Researcher: The site pairs an exposed strand edge, whose backbone needs hydrogen-bond partners, with a greasy helical surface bordered by charges. A binder has to satisfy both at once. The target is a CopG-family ribbon-helix-helix protein from Streptomycetaceae, and the binder is a 71-residue miniprotein.

Target: MTQHAEPTGAQGETGVKDFTRLSVNINDDTAEALKRLKSAKGISITEAVRRAVALYDLVDRETGDTGKLQIVDDGNVREILLLG

Starting binder: NPPPPGTRRLEIEFSDDEVDEIGGRVSDRTAERLARWVARNAASPKVPGLIKFHATVTVMLKEAYLRRKAQ

A model of the two together, with the target as the first chain:
Amino acid sequence: MTQHAEPTGAQGETGVKDFTRLSVNINDDTAEALKRLKSAKGISITEAVRRAVALYDLVDRETGDTGKLQIVDDGNVREILLLG
Amino acid sequence: NPPPPGTRRLEIEFSDDEVDEIGGRVSDRTAERLARWVARNAASPKVPGLIKFHATVTVMLKEAYLRRKAQ
Repeated sequence: MTQHAEPTGAQGETGVKDFTRLSVNINDDTAEALKRLKSAKGISITEAVRRAVALYDLVDRETGDTGKLQIVDDGNVREILLLG
Repeated sequence: NPPPPGTRRLEIEFSDDEVDEIGGRVSDRTAERLARWVARNAASPKVPGLIKFHATVTVMLKEAYLRRKAQ
């Protein structure tokens, strides 16, 4: 009779949902910025992350290896280097 | 280990649906580029902390997504 350990973390065949907890160190300015997004604009941290991921995905698809992201303001052009 | 001086630890919870939706949207290419960028810029004072935060969490969400898919 072979005694094999269950797959690690495989509690959830019967569970409907689990969650993933991420731990990130942030400075005070970042903490205040996130708090302000929530309190002033109703944007949760999850929603802020969702928007950032969508932006990364969009920029990666549209610029590829050689394209550029630019901000144009009143004729001034500033290039944004997202992923160097 | 305690957080470096001037920082605090932030814990963020994502449901399985959120990991699949958000992490699953991150391509392997994007994740590799972001991970290298984060490694290059983690200590740089020239990069806003919020930008570092979003890049870091994006990589971590992709990793969580891949872990879920490997189950």

Modeller: Every structure and every verdict on binding here comes from computation, not experiment. In the starting model, the binder's strand pairs with target residues T20 to I26, while its three helices lie against the target's helices and tail. The best design so far serves as the template for each variant.

Researcher: Binder A55, in the third helix, only grazes target Y56. What does A55I do?

Modeller: It scores far below the template. No reliable complex is predicted, so there are no contacts to explain the drop. A branched side chain may simply be too bulky here.

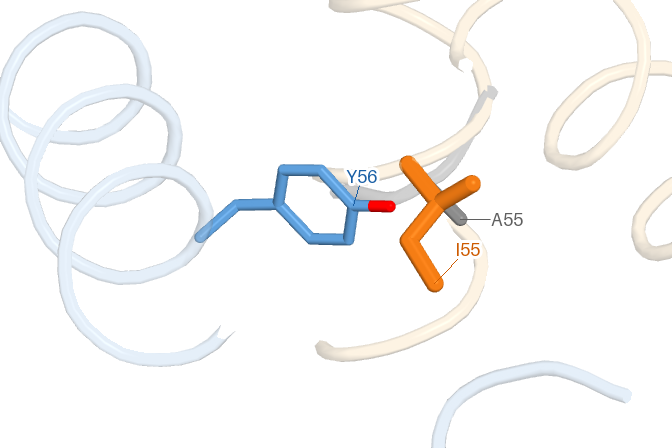
A55I beside target Y56, with the old side chain gray, the new one orange and the target blue. Here and below, any dashes link polar atoms that lie close in one sampled model; some don't hold up in repeat predictions, and the text doesn't count them.

Researcher: And E11D/G49I/A55L? Binder E11, on the strand, forms a salt bridge with target R21. In the third helix, G49 brushes target N27 and T30, as A55 does target Y56.

Modeller: This also falls far below, again without a dependable pose. The edits can't be separated, though both variants that enlarge A55 are consistent with a shortage of room there.

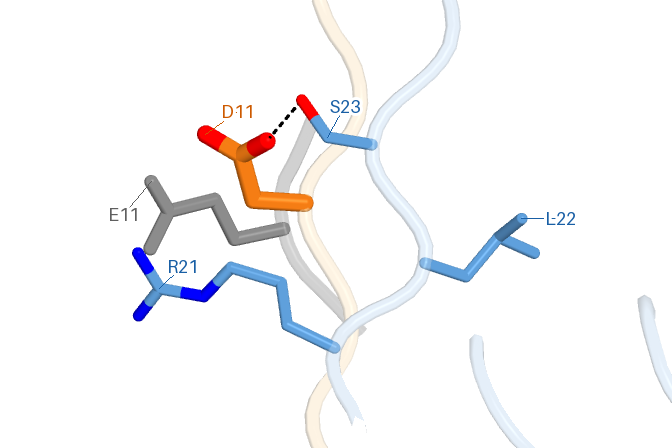
E11D with target R21, L22 and S23.

Researcher: Binder L34, in the second helix, rests against target Y56 and L83. How does L34E fare?

Modeller: It scores below the template. Glutamate hydrogen-bonds to target Y56 but gives up the leucine's packing, and several contacts elsewhere go too. One hydrogen bond probably can't pay for placing a charge among greasy neighbours.

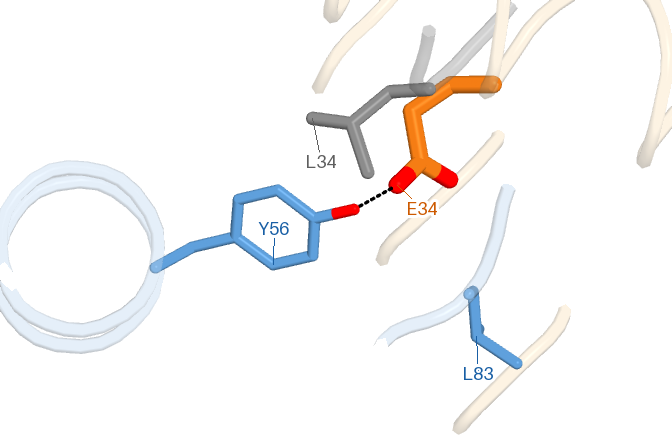
Binder L34E with target Y56 and L83.

Researcher: Take I12F/E21Q/R29T. Strand residue I12 pairs with target L22 and touches target I45. E21, in the first helix, bridges to target R50, and R29, in the second, to target D60 and D65.

Modeller: That variant comes in below. The phenylalanine adds packing against target L22 and V24, but the glutamine hardly reaches target R50 and the threonine makes no lasting contact. The lost salt bridges may outweigh the added packing.

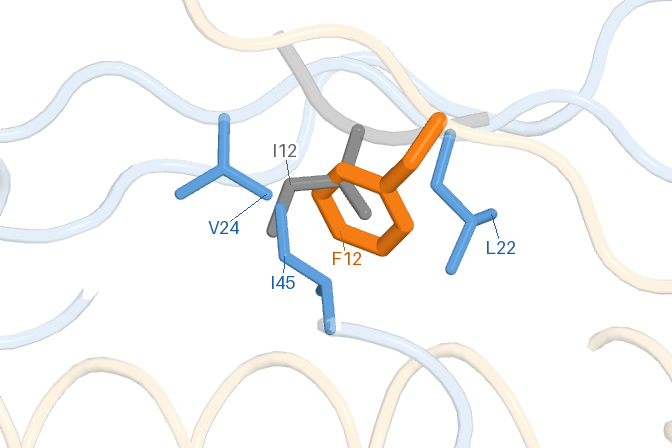
I12F among target L22, V24 and I45.

Researcher: What about R8V/L10F/H54L? On the strand, R8 touches target I26 and A31 and bridges to target D28, while L10 touches target I26 and I45. H54, in the third helix, sits on target A48, V49 and A52.

Modeller: It scores above the template and replaces it. Binder V8 loses the salt bridge but stays paired with target I26, F10 additionally reaches target L34, and L54 lies on target V49 and A52. A larger ring and a nonpolar replacement for histidine plausibly suit this hydrophobic surface, though no single edit can take the credit.

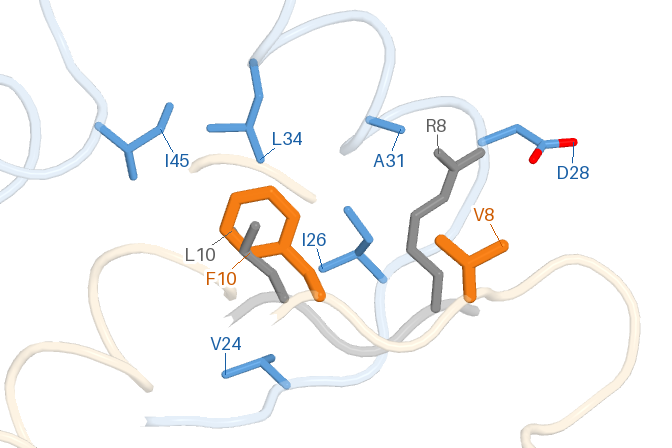
L10F and R8V with target V24, I26, D28, A31, L34 and I45.

Researcher: Binder V8 now meets target I26 through both backbone and side chain. What comes of V8I?

Modeller: It scores about level, so valine stays. Isoleucine makes the same contacts, and its extra carbon apparently adds little.

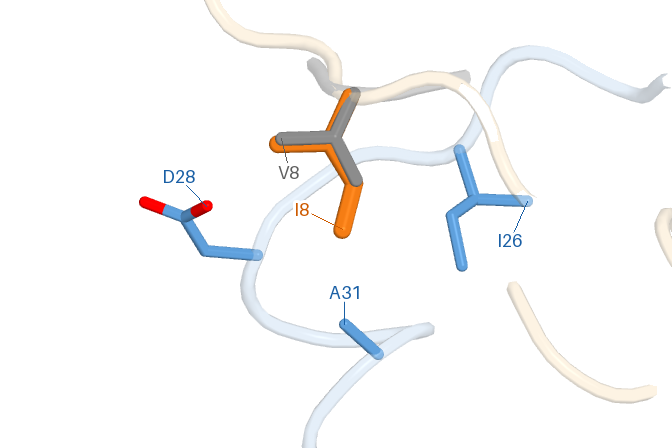
V8I near target I26, D28 and A31.

Researcher: Consider L34V/A64Y/A70G. Binder L34 leans on target Y56. Late in the third helix, A64 skims target T20, and A70 has no stable contact.

Modeller: The result is below the template. The tyrosine packs against target T20 and L22, while the valine touches target L83 instead of Y56. Losing leucine's fit against that ring may be the cost, as with L34E, but the other edits could contribute.

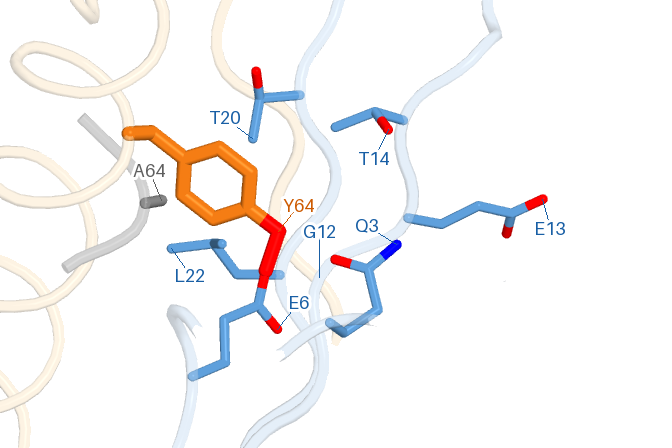
A64Y with target residues including E6, T20 and L22.

Researcher: How about E11H/R33L/L34I/L61Y? Binder E11 bridges to target R21, and R33, in the second helix, to target D60. Binder L34 touches target Y56, and L61, in the third helix, touches target L22.

Modeller: Together they score far below. Both salt bridges vanish: the histidine hydrogen-bonds to target S23, and the new leucine makes only glancing contact. The isoleucine shifts to target L83, and the tyrosine to target T46 and V49. Lost charge pairing and rearranged packing are both plausible causes.

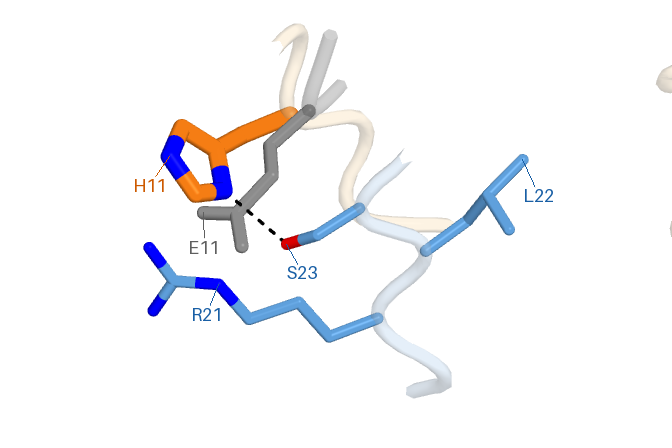
E11H with target R21, L22 and S23.

Researcher: In V8P/E11D/R25T, binder V8 starts out paired with target I26, and E11 bridged to target R21. R25, in the first helix, lies along target V53 and A54 and bridges to target D57. Where does it land?

Modeller: Far below the template. Proline keeps the contacts with target I26, aspartate hydrogen-bonds to target S23, and threonine retains only target V53. Both salt bridges are gone, which may explain the drop, although proline also lacks a backbone NH and generally suits strands poorly.

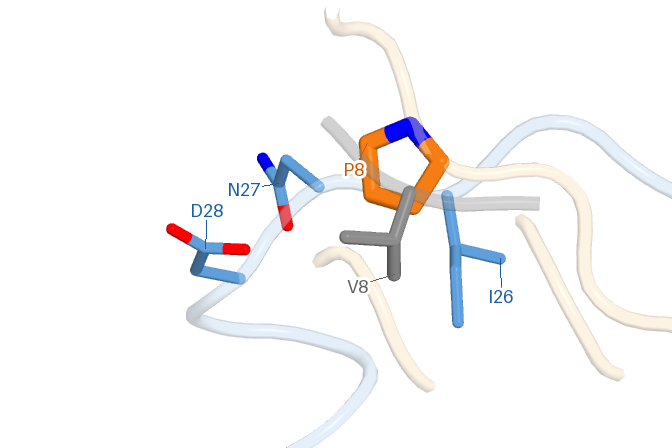
V8P beside target I26, N27 and D28.

Researcher: And E11D/I12L/V19I/D20E? Binder E11 has its bridge to target R21, and I12 meets target L22 and I45. In the first helix, V19 grazes target T20, and D20 holds no steady contact.

Modeller: The score is about even, and the template stays. Binder D11 touches target R21 without the bridge and bonds to target S23. L12 keeps the old contacts, I19 settles on target T20, and E20 remains free. So the bridge from position 11 looks dispensable, at least alongside these edits.

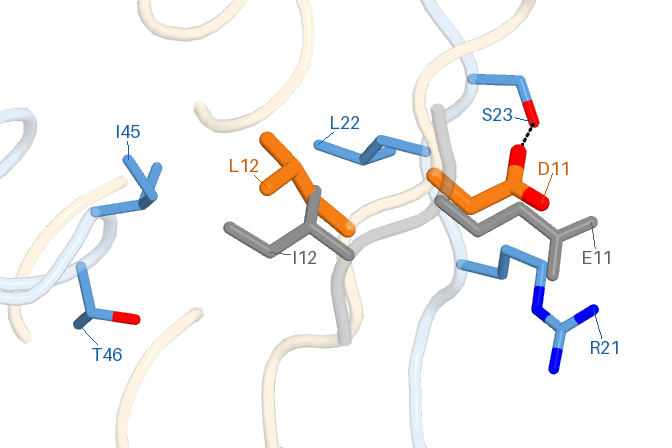
I12L and E11D with target R21, L22, S23, I45 and T46.

Researcher: What of R9Q/I12L/E21S/V57L? Binder R9 lightly touches the target strand around S23, and I12 meets target L22 and I45. E21 bridges to target R50, and V57, in the third helix, rests on target V49.

Modeller: It scores below. Glutamine bonds to target S23, binder L12 preserves its predecessor's contacts, and L57 moves over to target L22 and V24. Serine offers target R50 only a neutral hydrogen bond. Both variants that remove E21 lose ground, suggesting its charge matters, though neither isolates it.

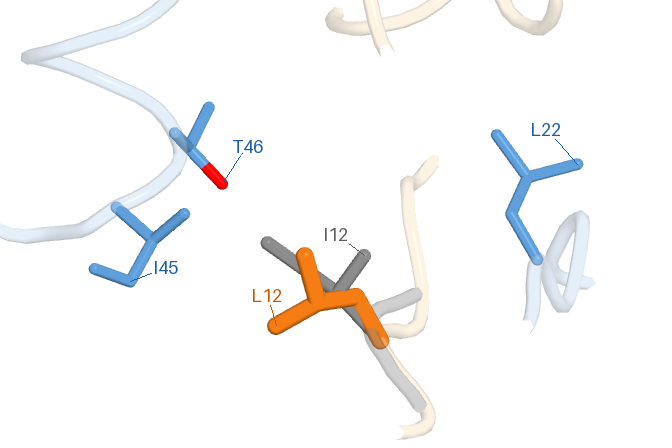
I12L with target L22, I45 and T46.

Researcher: Binder V26, in the loop between the first two helices, scarcely reaches target V53. What happens with V26L?

Modeller: It scores above and becomes the template. Leucine packs against target V53, Y56 and D57, and nearby binder T30 gains packing and a hydrogen bond with target D60. This edit stands alone, so the gain belongs to it, probably because the longer side chain spans a gap that valine leaves open.

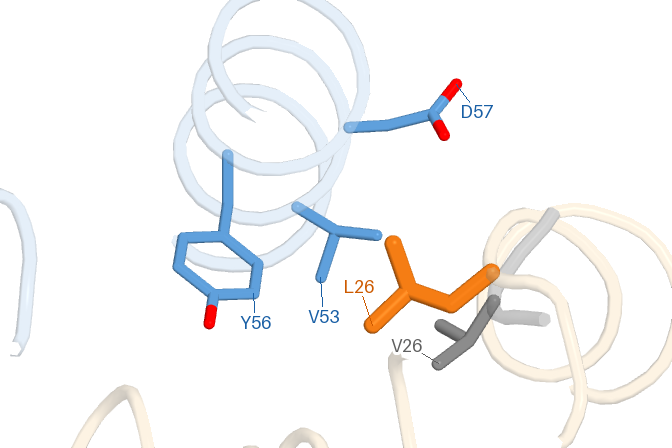
V26L with target V53, Y56 and D57, the old binder laid onto the new pose.

Researcher: On this template, binder V8 holds target I26 only through the backbone. How does V8I compare here?

Modeller: About level, and it isn't kept. Isoleucine adds side-chain contact with target I26, but that seems too little to register.

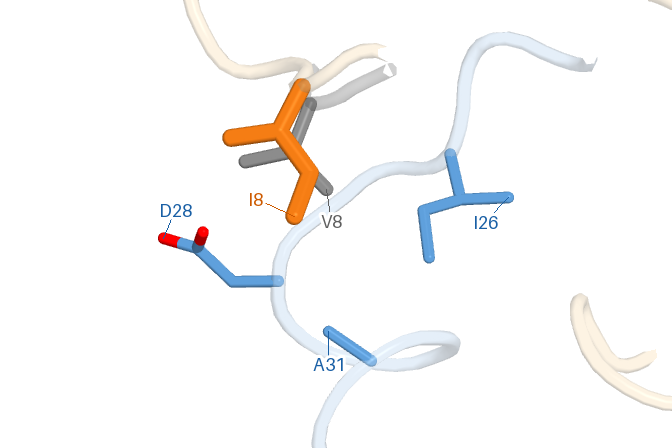
V8I with target I26, D28 and A31.

Researcher: Then V8I/T30V/I51L/A64P? Binder V8 has that backbone bond, and binder T30, in the second helix, touches target Y56 and hydrogen-bonds to target D60. In the third helix, I51 and A64 just brush target L83 and T20, respectively.

Modeller: This one scores above the template, and all four edits carry forward. Binder V30 stays against target Y56 and D60 without the hydrogen bond. I8, L51 and P64 pack against target I26, L82 and T20, respectively. Added nonpolar contact may be the reason. V8I alone makes no clear difference, so the gain presumably needs at least one of the others.

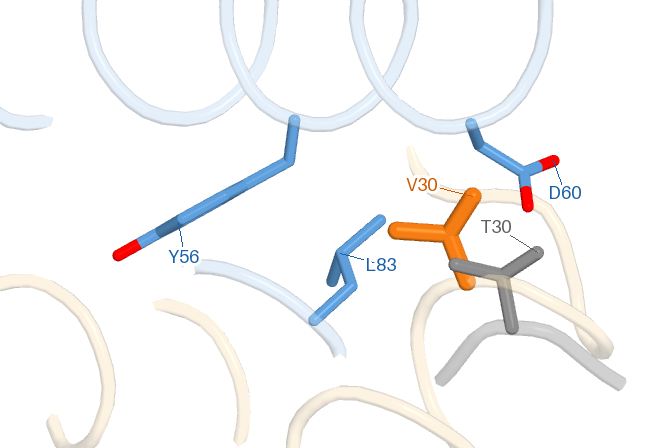
Binder T30V with target Y56, D60 and L83.

Researcher: Consider F10W/F14I/M60V. On the binder strand, F10 nestles against target I26, L34 and I45, and F14 against target L22 and T46. M60, in the third helix, touches target P7 and L22.

Modeller: It drops below the template. The backbone pairing survives, but tryptophan trades target I45 for A31 and K35, isoleucine loses the ring's packing, and valine only skims target L22. Thinner coverage of target L22 and I45 is a likely cost.

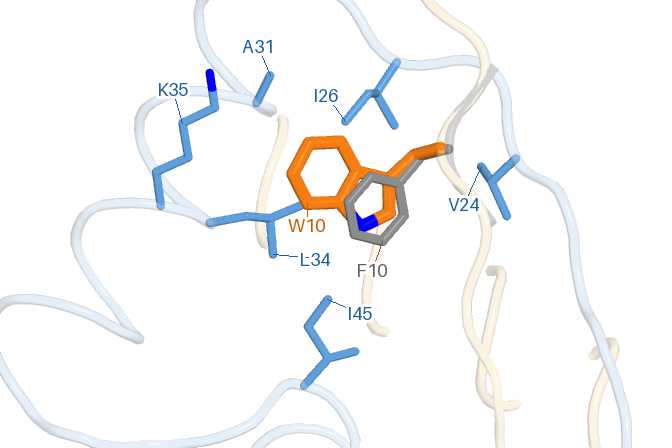
F10W among target V24, I26, A31, L34, K35 and I45.

Researcher: Binder R40, in the second helix, hydrogen-bonds to the backbone of target G84. What does R40A do?

Modeller: It scores far below. Alanine makes no lasting contact, and binder R33 and L34 both let go of target L83. The arginine seems to pin the end of the target's tail, holding it where other side chains can pack against it.

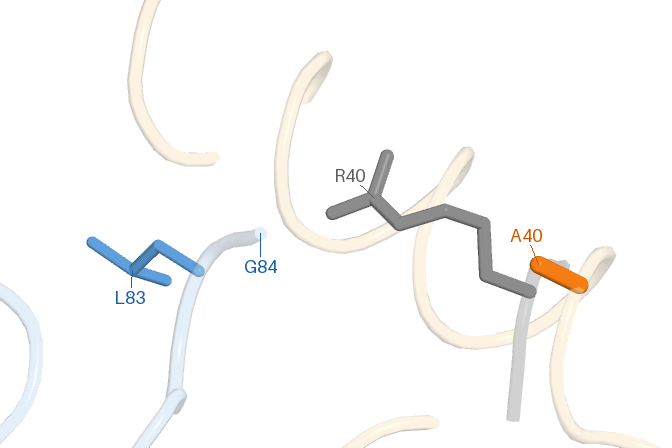
R40A beside target L83 and G84.

Researcher: And R9Q/R29N/F53K? Binder R9 touches target S23, and R29 bridges to target D60 and D65. F53, in the third helix, sits among target V24, I26, L34 and I45.

Modeller: Far below the template, with no trustworthy pose to read contacts from. Burying lysine in that hydrophobic cluster is expected to be costly, though removing the charge of binder R29 could contribute.

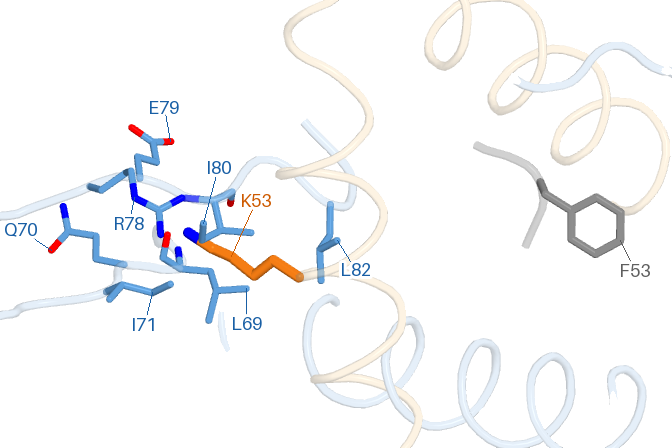
F53K with target L69, Q70, I71, R78, E79, I80 and L82, the variant laid onto the earlier design's pose.

Researcher: Which design is best overall?

Modeller: The one carrying R8I/L10F/V26L/T30V/I51L/H54L/A64P. It scores far above the starting binder, and its interface is predicted with confidence.

Final binder: NPPPPGTIRFEIEFSDDEVDEIGGRLSDRVAERLARWVARNAASPKVPGLLKFLATVTVMLKEPYLRRKAQ

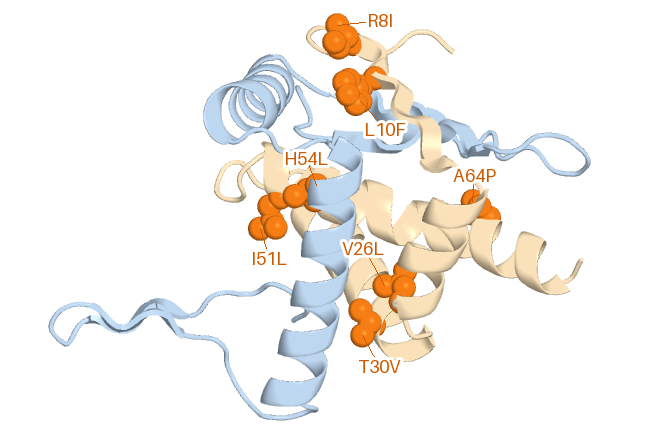
The whole final complex, with the target pale blue, the binder pale orange and side chains that differ from the start as orange spheres.

Researcher: So what does this target want from a binder?

Modeller: The predictions favor a strand whose positions 8, 10, 12 and 14 pair with the backbone of target I26, V24, L22 and T20, backed by a hydrophobic core. Binder F10 and F53 cover target I26, L34 and I45, F14 and M60 cover target L22, and L54 and V57 cover target V49. Leucine is favored at binder 34, against target Y56, and at 26, although its contacts there don't persist in the final model. Position 8 takes valine or isoleucine about equally.

Around that core, they favor long, charged side chains: binder E21 for target R50, binder R25, R29 and R33 for the acidic patch of target D57, D60 and D65, and binder R40 for the backbone of target G84.

The clearest things to avoid in the binder, each shown by a lone edit, are a bulky isoleucine at 55, glutamate at 34 and trimming R40 to alanine. Combined edits argue more tentatively against removing the helices' salt bridges, shrinking F14 and M60, or putting a charge in place of F53.